Scientist: A phenylalanine sits amid leucines and methionines on a helix of our target, a DUF7768 domain-containing protein. How does the starting minibinder meet it?

Target sequence: MGINKYNSEGYYDPTTYEALSNIEKEEKAARRVYRPLVYICSPYAGDVERNVNMARLYSRFAVRNTCIPLAPHLLFPQFMDDGIPAERELVLFMGMVLLTKCEQVWVFGSVISSGMRAEIEKAEKKNIPVRYFTEELEETPCVN

Starting minibinder: NRFTDEDVARLARLNKEFFAADDDDEDESFERFAALGLEKLAKRSPEKAAAFQASVDLLRELMQ

Modelled complex:
Amino acid sequence: MGINKYNSEGYYDPTTYEALSNIEKEEKAARRVYRPLVYICSPYAGDVERNVNMARLYSRFAVRNTCIPLAPHLLFPQFMDDGIPAERELVLFMGMVLLTKCEQVWVFGSVISSGMRAEIEKAEKKNIPVRYFTEELEETPCVN
Amino acid sequence: NRFTDEDVARLARLNKEFFAADDDDEDESFERFAALGLEKLAKRSPEKAAAFQASVDLLRELMQ
């Protein structure tokens, strides 16, 4: 068991083999269904009710396309108030952190707010792919 | 009981730092902002502070 793999009886370490085999099985299972984490970049300010409903639609679209959506507009308003300036800063921070942990950023709509522009710029700085879609869920060649 | 104008300015400054941070500095900037945010929320709303902490903990786990 020391530095020599074999003892005088030609012993092979079945415990090490079993452990490696189990790790391999777990890795294959994890790879069986891969769903990238995508950040939903969409408007919030203005018609908030509509924009939240649209974020729900965009998130469902990502799920249908085999992705895991992270939509800040569906998460943070549950416990944070954008009308309170400090809480808006906390929400902006948390959203940007989520973005940096996503594999892609999906930008929806033809109007790009200053907040959305900052998110796109951060994604580009980190070489996170940015994809553009219309409100009708059609991917565009970045003509927005 | 509410956030002061100074609190908002400090948070906004830290946001700009994080938005501009290089990959090497992001984790430190993240922890500075999270610490300040939790400190200020805990004094004003324990419920919101707990939700914010849960979000921070999840993000930290994703980095593992």

Colleague: That is target F93, and binder N15, F18, F30 and F33 gather around it. The binder's three helices cover a hydrophobic patch bordered by target E87 and E89 at one end and K122, K125 and K126 at the other. Every structure and effect we discuss is computed, and none comes from measurement. Each variant is built on and compared with the reference, the best design so far.

Scientist: What happens with N15F and L41F together?

Colleague: In binder helix 1, N15 hydrogen-bonds to target E89 and touches F93, while L41 in helix 2 rests against target L90. The pair is predicted to diminish binding. No reliable pose emerges, so contacts offer no explanation, and this variant cannot separate the two substitutions.

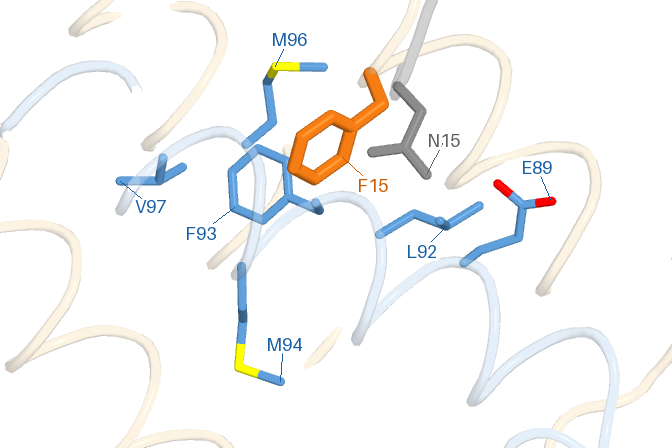
N15F laid onto the earlier design's pose, with the old side chain gray, the new one orange, and target E89, L92, F93, M94, M96 and V97 blue. Throughout, dashed lines are the polar contacts of just the one model drawn; the text follows the consensus of the predictions, so the two can differ.

Scientist: And A34L?

Colleague: Binder A34, in helix 2, has no stable contact with the target. Predicted affinity falls. The variant's placement is uncertain; leucine may crowd the binder's own helices, but that is conjecture.

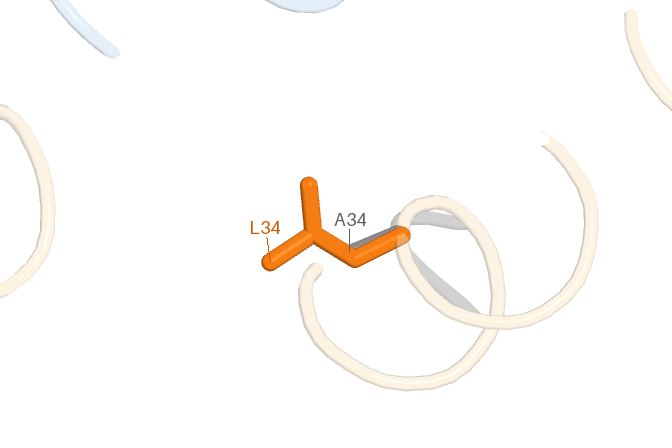
A34L, with no target residue close enough to draw.

Scientist: What about F19A, in helix 1?

Colleague: The ring lies against target L92 and M96, and the backbone hydrogen-bonds to target K122. Computed binding goes up, and this becomes the reference. Alanine keeps only the backbone bond. The ring appears dispensable, though the contacts don't explain why removing it helps.

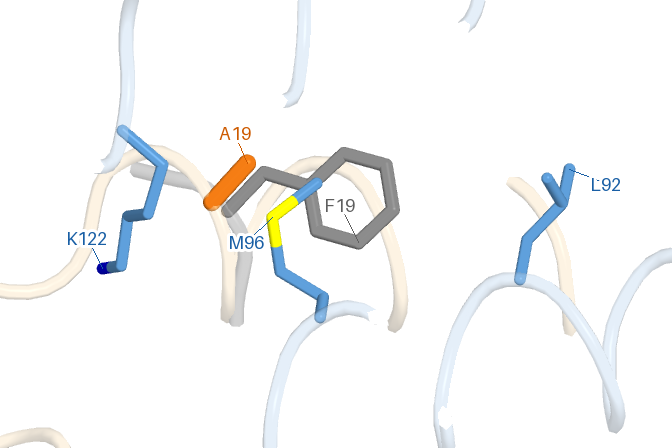
F19A beside target L92, M96 and K122.

Scientist: What does L41F do by itself?

Colleague: It replaces the leucine touching target L90, and is predicted to weaken binding. Again there is no trustworthy pose. A rigid ring may fit poorly here, which also means the earlier loss cannot be pinned on N15F.

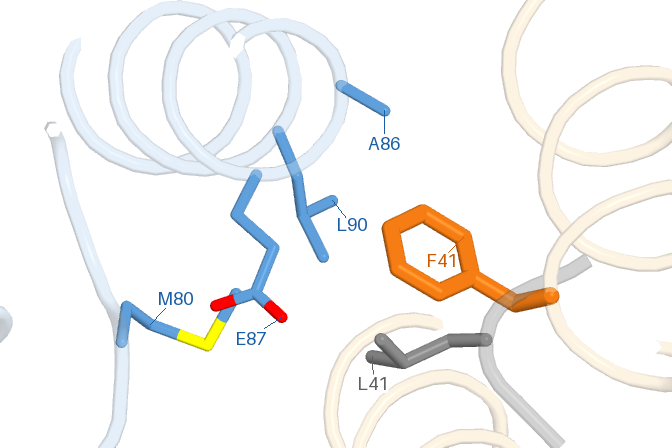
L41F with target M80, A86, E87 and L90.

Scientist: How does S29L fare?

Colleague: Binder S29, in helix 2, makes no lasting target contact. Predicted affinity rises, so the substitution is kept. Leucine only grazes target F93; its greater tendency to form a helix may matter more than that touch.

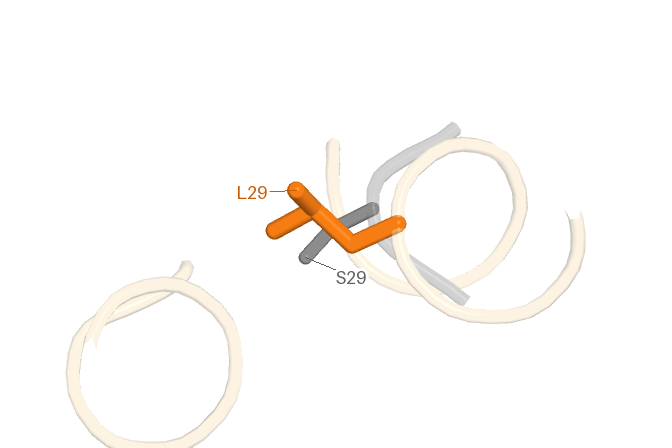
S29L, with no target residue within drawing distance.

Scientist: Suppose R2E and K40L come together.

Colleague: Neither binder R2, in the opening loop, nor K40, in helix 2, consistently touches the target. The pair is predicted to boost binding greatly, and both join the reference. The new residues also lack steady target contacts, but binder F3 now reaches target I84 and E87, and binder F52 reaches target M80. Altered charge or helix packing might settle the binder differently, though neither substitution can be credited alone.

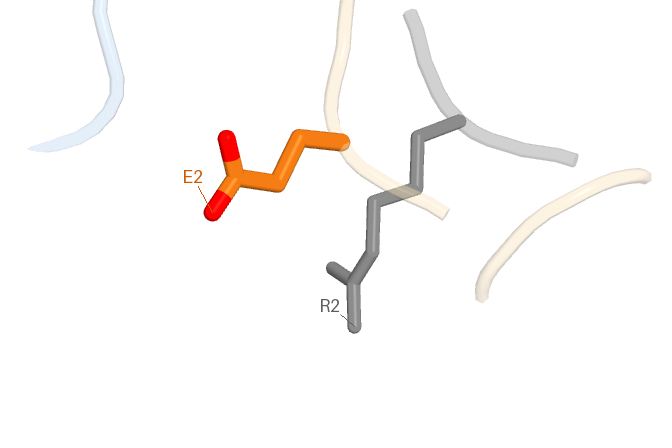
R2E, with no target residue near enough to show.

Scientist: What about E26W, in helix 2?

Colleague: The glutamate forms salt bridges with target K122 and K126. Computed binding goes down. Tryptophan lies against target V97, T100 and K122, but the bridges are gone. Binder F52 trades target M80 for F93, and binder F18 loses target T100. The added surface probably fails to repay the lost charge pairing.

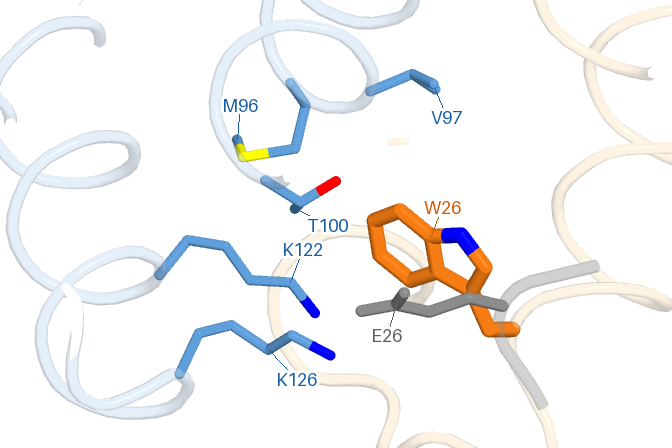
E26W among target M96, V97, T100, K122 and K126.

Scientist: And A21Q?

Colleague: Binder A21, in the loop after helix 1, hydrogen-bonds through its backbone to target K122. The substitution is predicted to diminish binding. Glutamine merely brushes that lysine, without the bond, suggesting that alanine better suits the loop shape that presents the backbone.

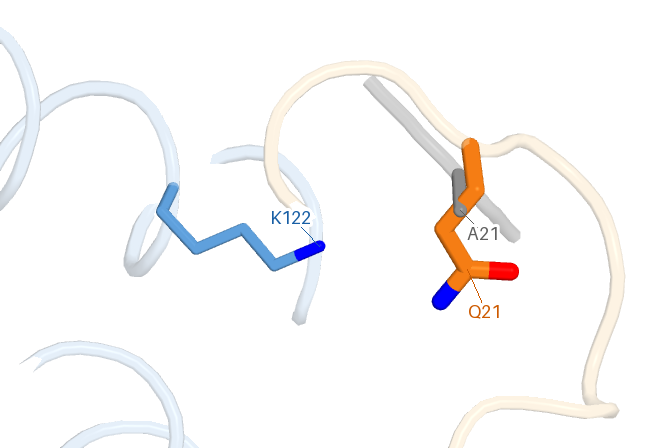
A21Q next to target K122.

Scientist: What comes of F3M with L11F?

Colleague: Binder F3 covers target I84, A86 and E87, and L11 in helix 1 meets target A86, E89 and L90. Predicted affinity falls sharply. Methionine retains only target A86, while the new phenylalanine keeps the leucine's partners, and binder N15 gains a hydrogen bond to the backbone of target F93. Reduced coverage at position 3 is a plausible cause, but crowding at 11 could contribute.

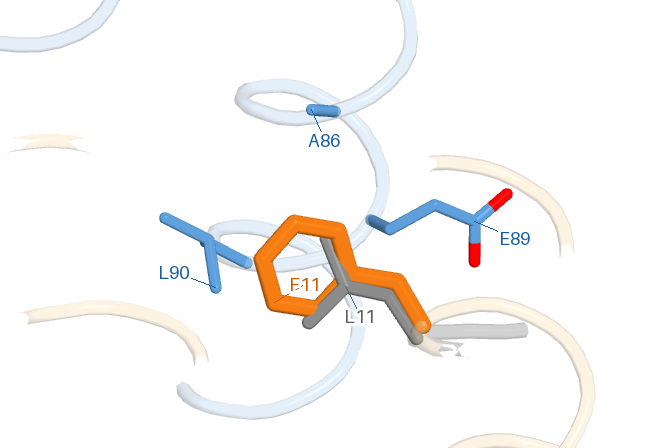
L11F against target A86, E89 and L90.

Scientist: How about L59M, in helix 3?

Colleague: That leucine sits against target M94, V97 and L98. Computed binding is essentially unchanged, and the reference stays. Methionine keeps those partners and adds target F76, so it seems a comparable hydrophobic filler.

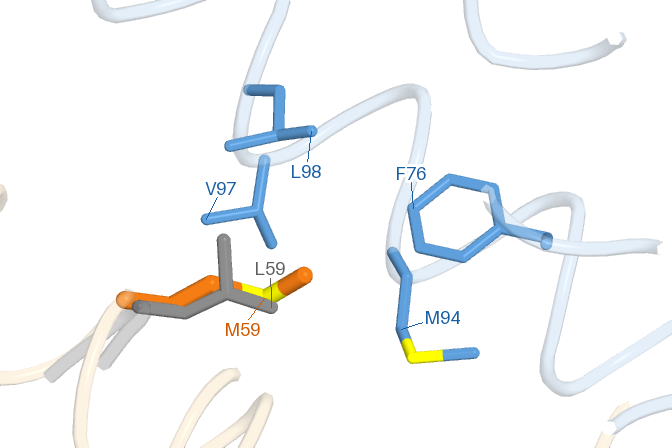
L59M with target F76, M94, V97 and L98.

Scientist: What does G37N do?

Colleague: Binder G37, in helix 2, is just within reach of target L90. This is predicted to weaken binding severely. Asparagine presses against that leucine, while binder F3 loses target E87, binder L11 loses target L90, and binder A19 loses its bond to target K122. Glycine probably allows a close approach that the larger, polar residue obstructs.

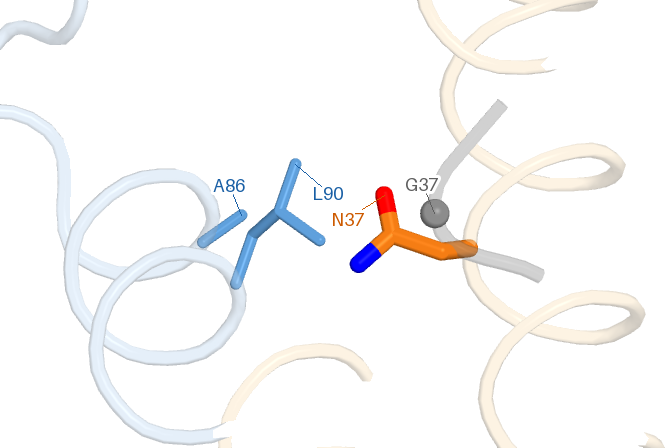
G37N facing target A86 and L90.

Scientist: And S55W, in helix 3?

Colleague: The serine lightly touches target F79 and M94. Predicted affinity holds about level, so the variant is not adopted. Tryptophan spreads over target L75, F76, F79, M94 and L98, and the contacts don't explain why that brings no gain.

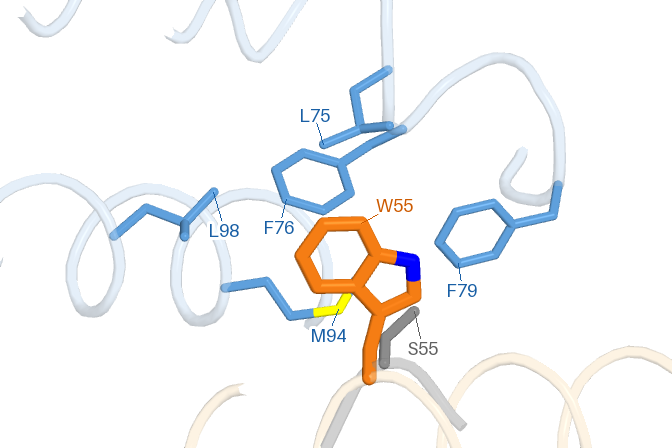
S55W with target L75, F76, F79, M94 and L98.

Scientist: What if the substitution is L59K?

Colleague: That puts a charge where leucine meets target M94, V97 and L98. Computed binding goes down steeply. Lysine touches target V97 and K101, leaving M94 and L98, and binder F52 loses target M80. A positive charge likely suits neither the hydrophobic patch nor the neighboring target lysine.

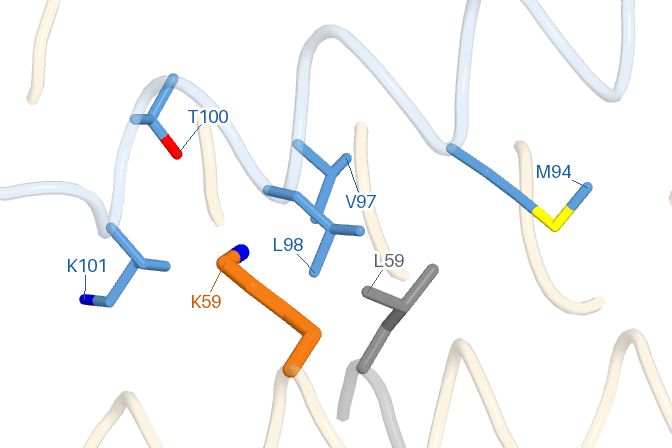
L59K near target M94, V97, L98, T100 and K101.

Scientist: How does S55T compare with the reference?

Colleague: It adds a methyl group to the serine that skims target F79 and M94. Predicted binding hardly moves, and serine stays. Threonine settles against target M94. Taken with tryptophan, this suggests a tolerant position that contributes little.

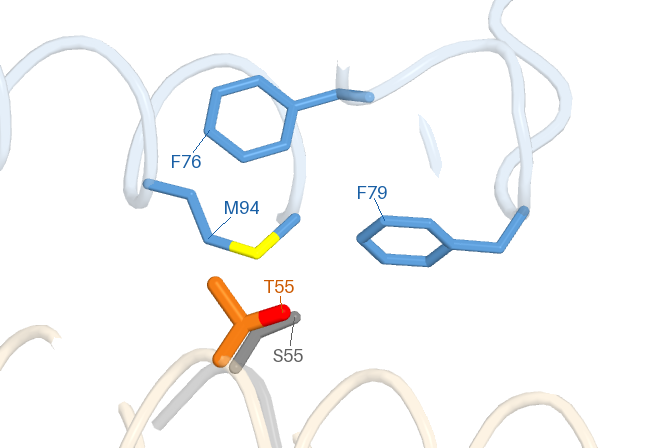
S55T beside target F76, F79 and M94.

Scientist: And K48R, in helix 3?

Colleague: The lysine lies along target E87 and forms a salt bridge with it. Predicted affinity falls. Arginine preserves both interactions, yet binder F3, A51 and F52 lose target E87, F79 and M80, respectively. Its broader charged group may displace the surrounding packing.

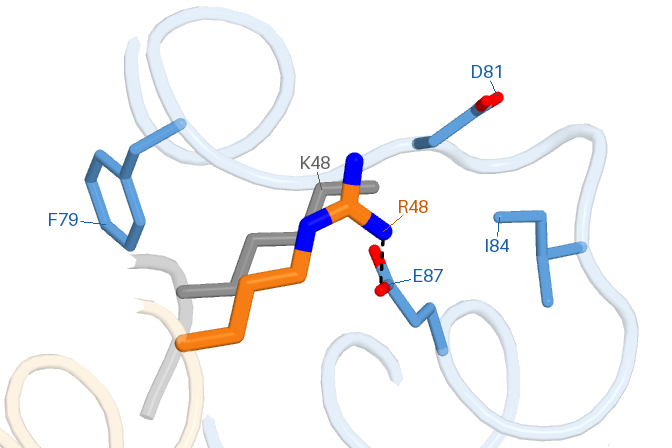
K48R with target F79, D81, I84 and E87.

Scientist: What happens with A19W?

Colleague: Binder A19 offers just its backbone bond to target K122. Computed binding stays about the same, so alanine remains. Tryptophan keeps the bond and contacts target L92, M96 and A118. Size alone therefore seems not to explain why alanine outperforms phenylalanine here, though neither ring offers an advantage.

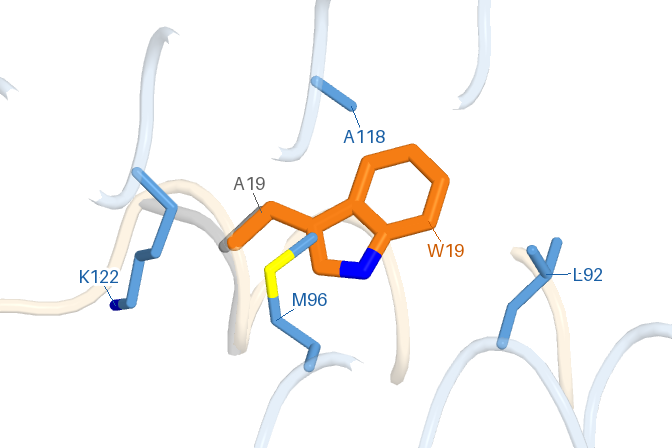
A19W alongside target L92, M96, A118 and K122.

Scientist: What about F30Y plus L59I?

Colleague: Binder F30, in helix 2, touches target F93 and V97, and binder L59 meets target M94, V97 and L98. Together the substitutions are predicted to diminish binding. Both new residues keep those partners, although binder F52 loses target M80. Burying a hydroxyl or moving the side chain's branch point could be costly, but their effects can't be told apart.

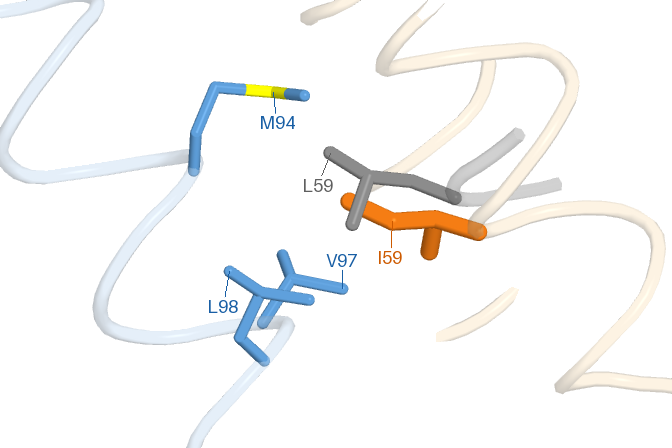
L59I against target M94, V97 and L98.

Scientist: And N15V?

Colleague: The asparagine hydrogen-bonds to target E89, including its backbone, and leans on target F93. Valine is predicted to strengthen binding and enters the reference. It nestles among target E89, L92, F93 and M96. Binder A19 exchanges its bond to target K122 for contact with M96 and A118, binder F18 gains packing against target K122 while losing T100, and binder F30 leaves target F93. Compact nonpolar packing apparently outweighs hydrogen bonds that must compete with water.

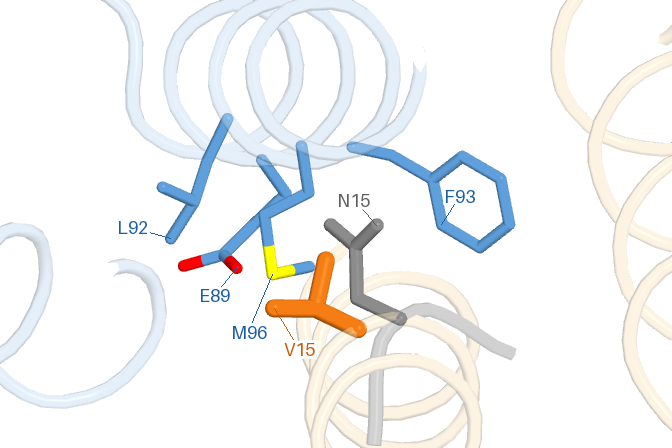
N15V among target E89, L92, F93 and M96.

Scientist: Which design comes out best overall?

Colleague: This one, carrying R2E, N15V, F19A, S29L and K40L. Its predicted binding is far stronger than the starting design's, and its interface is modelled with confidence.

Final sequence: NEFTDEDVARLARLVKEFAAADDDDEDELFERFAALGLELLAKRSPEKAAAFQASVDLLRELMQ

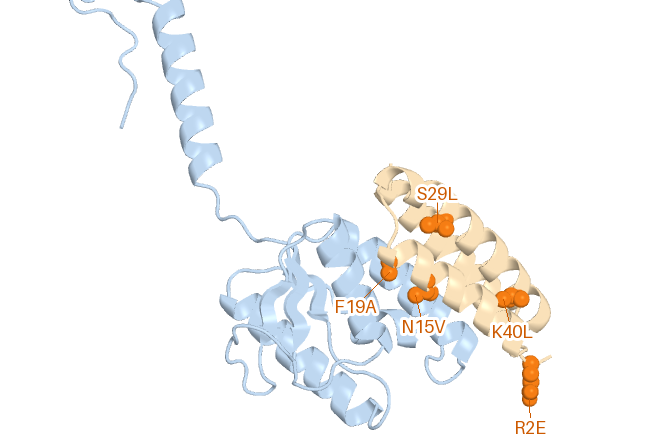
The whole final complex, with the target pale blue, the binder pale orange, and side chains that differ from the start as orange spheres.

Scientist: So what does this target want from a binder?

Colleague: The predictions favor nonpolar cover along the target helix from A86 to L98. Binder V15, F18 and F33 surround target F93, binder F3 and L11 cover target A86, and binder L41 and F52 meet target L90. Of these, F18, F33 and F52 are supported by contacts alone. Binder position 15 favors compact valine, 41 leucine over phenylalanine, and 59 leucine or methionine, while glycine at 37 seems to leave needed room.

At the rim, they favor binder E26 pairing with target K122 and K126, binder K48 with target E87, and binder A21 presenting its backbone to target K122. Binder L29 and the combination of E2 with L40 also help, despite little direct contact.

They disfavor lysine at binder position 59, giving up the salt bridges at 26, arginine at 48, the larger residues tried at 21, 34 and 37, and the pairs F3M with L11F and F30Y with L59I. Tryptophan at 19 or 55 touches more of the target without raising predicted affinity, so added contact alone is a poor guide.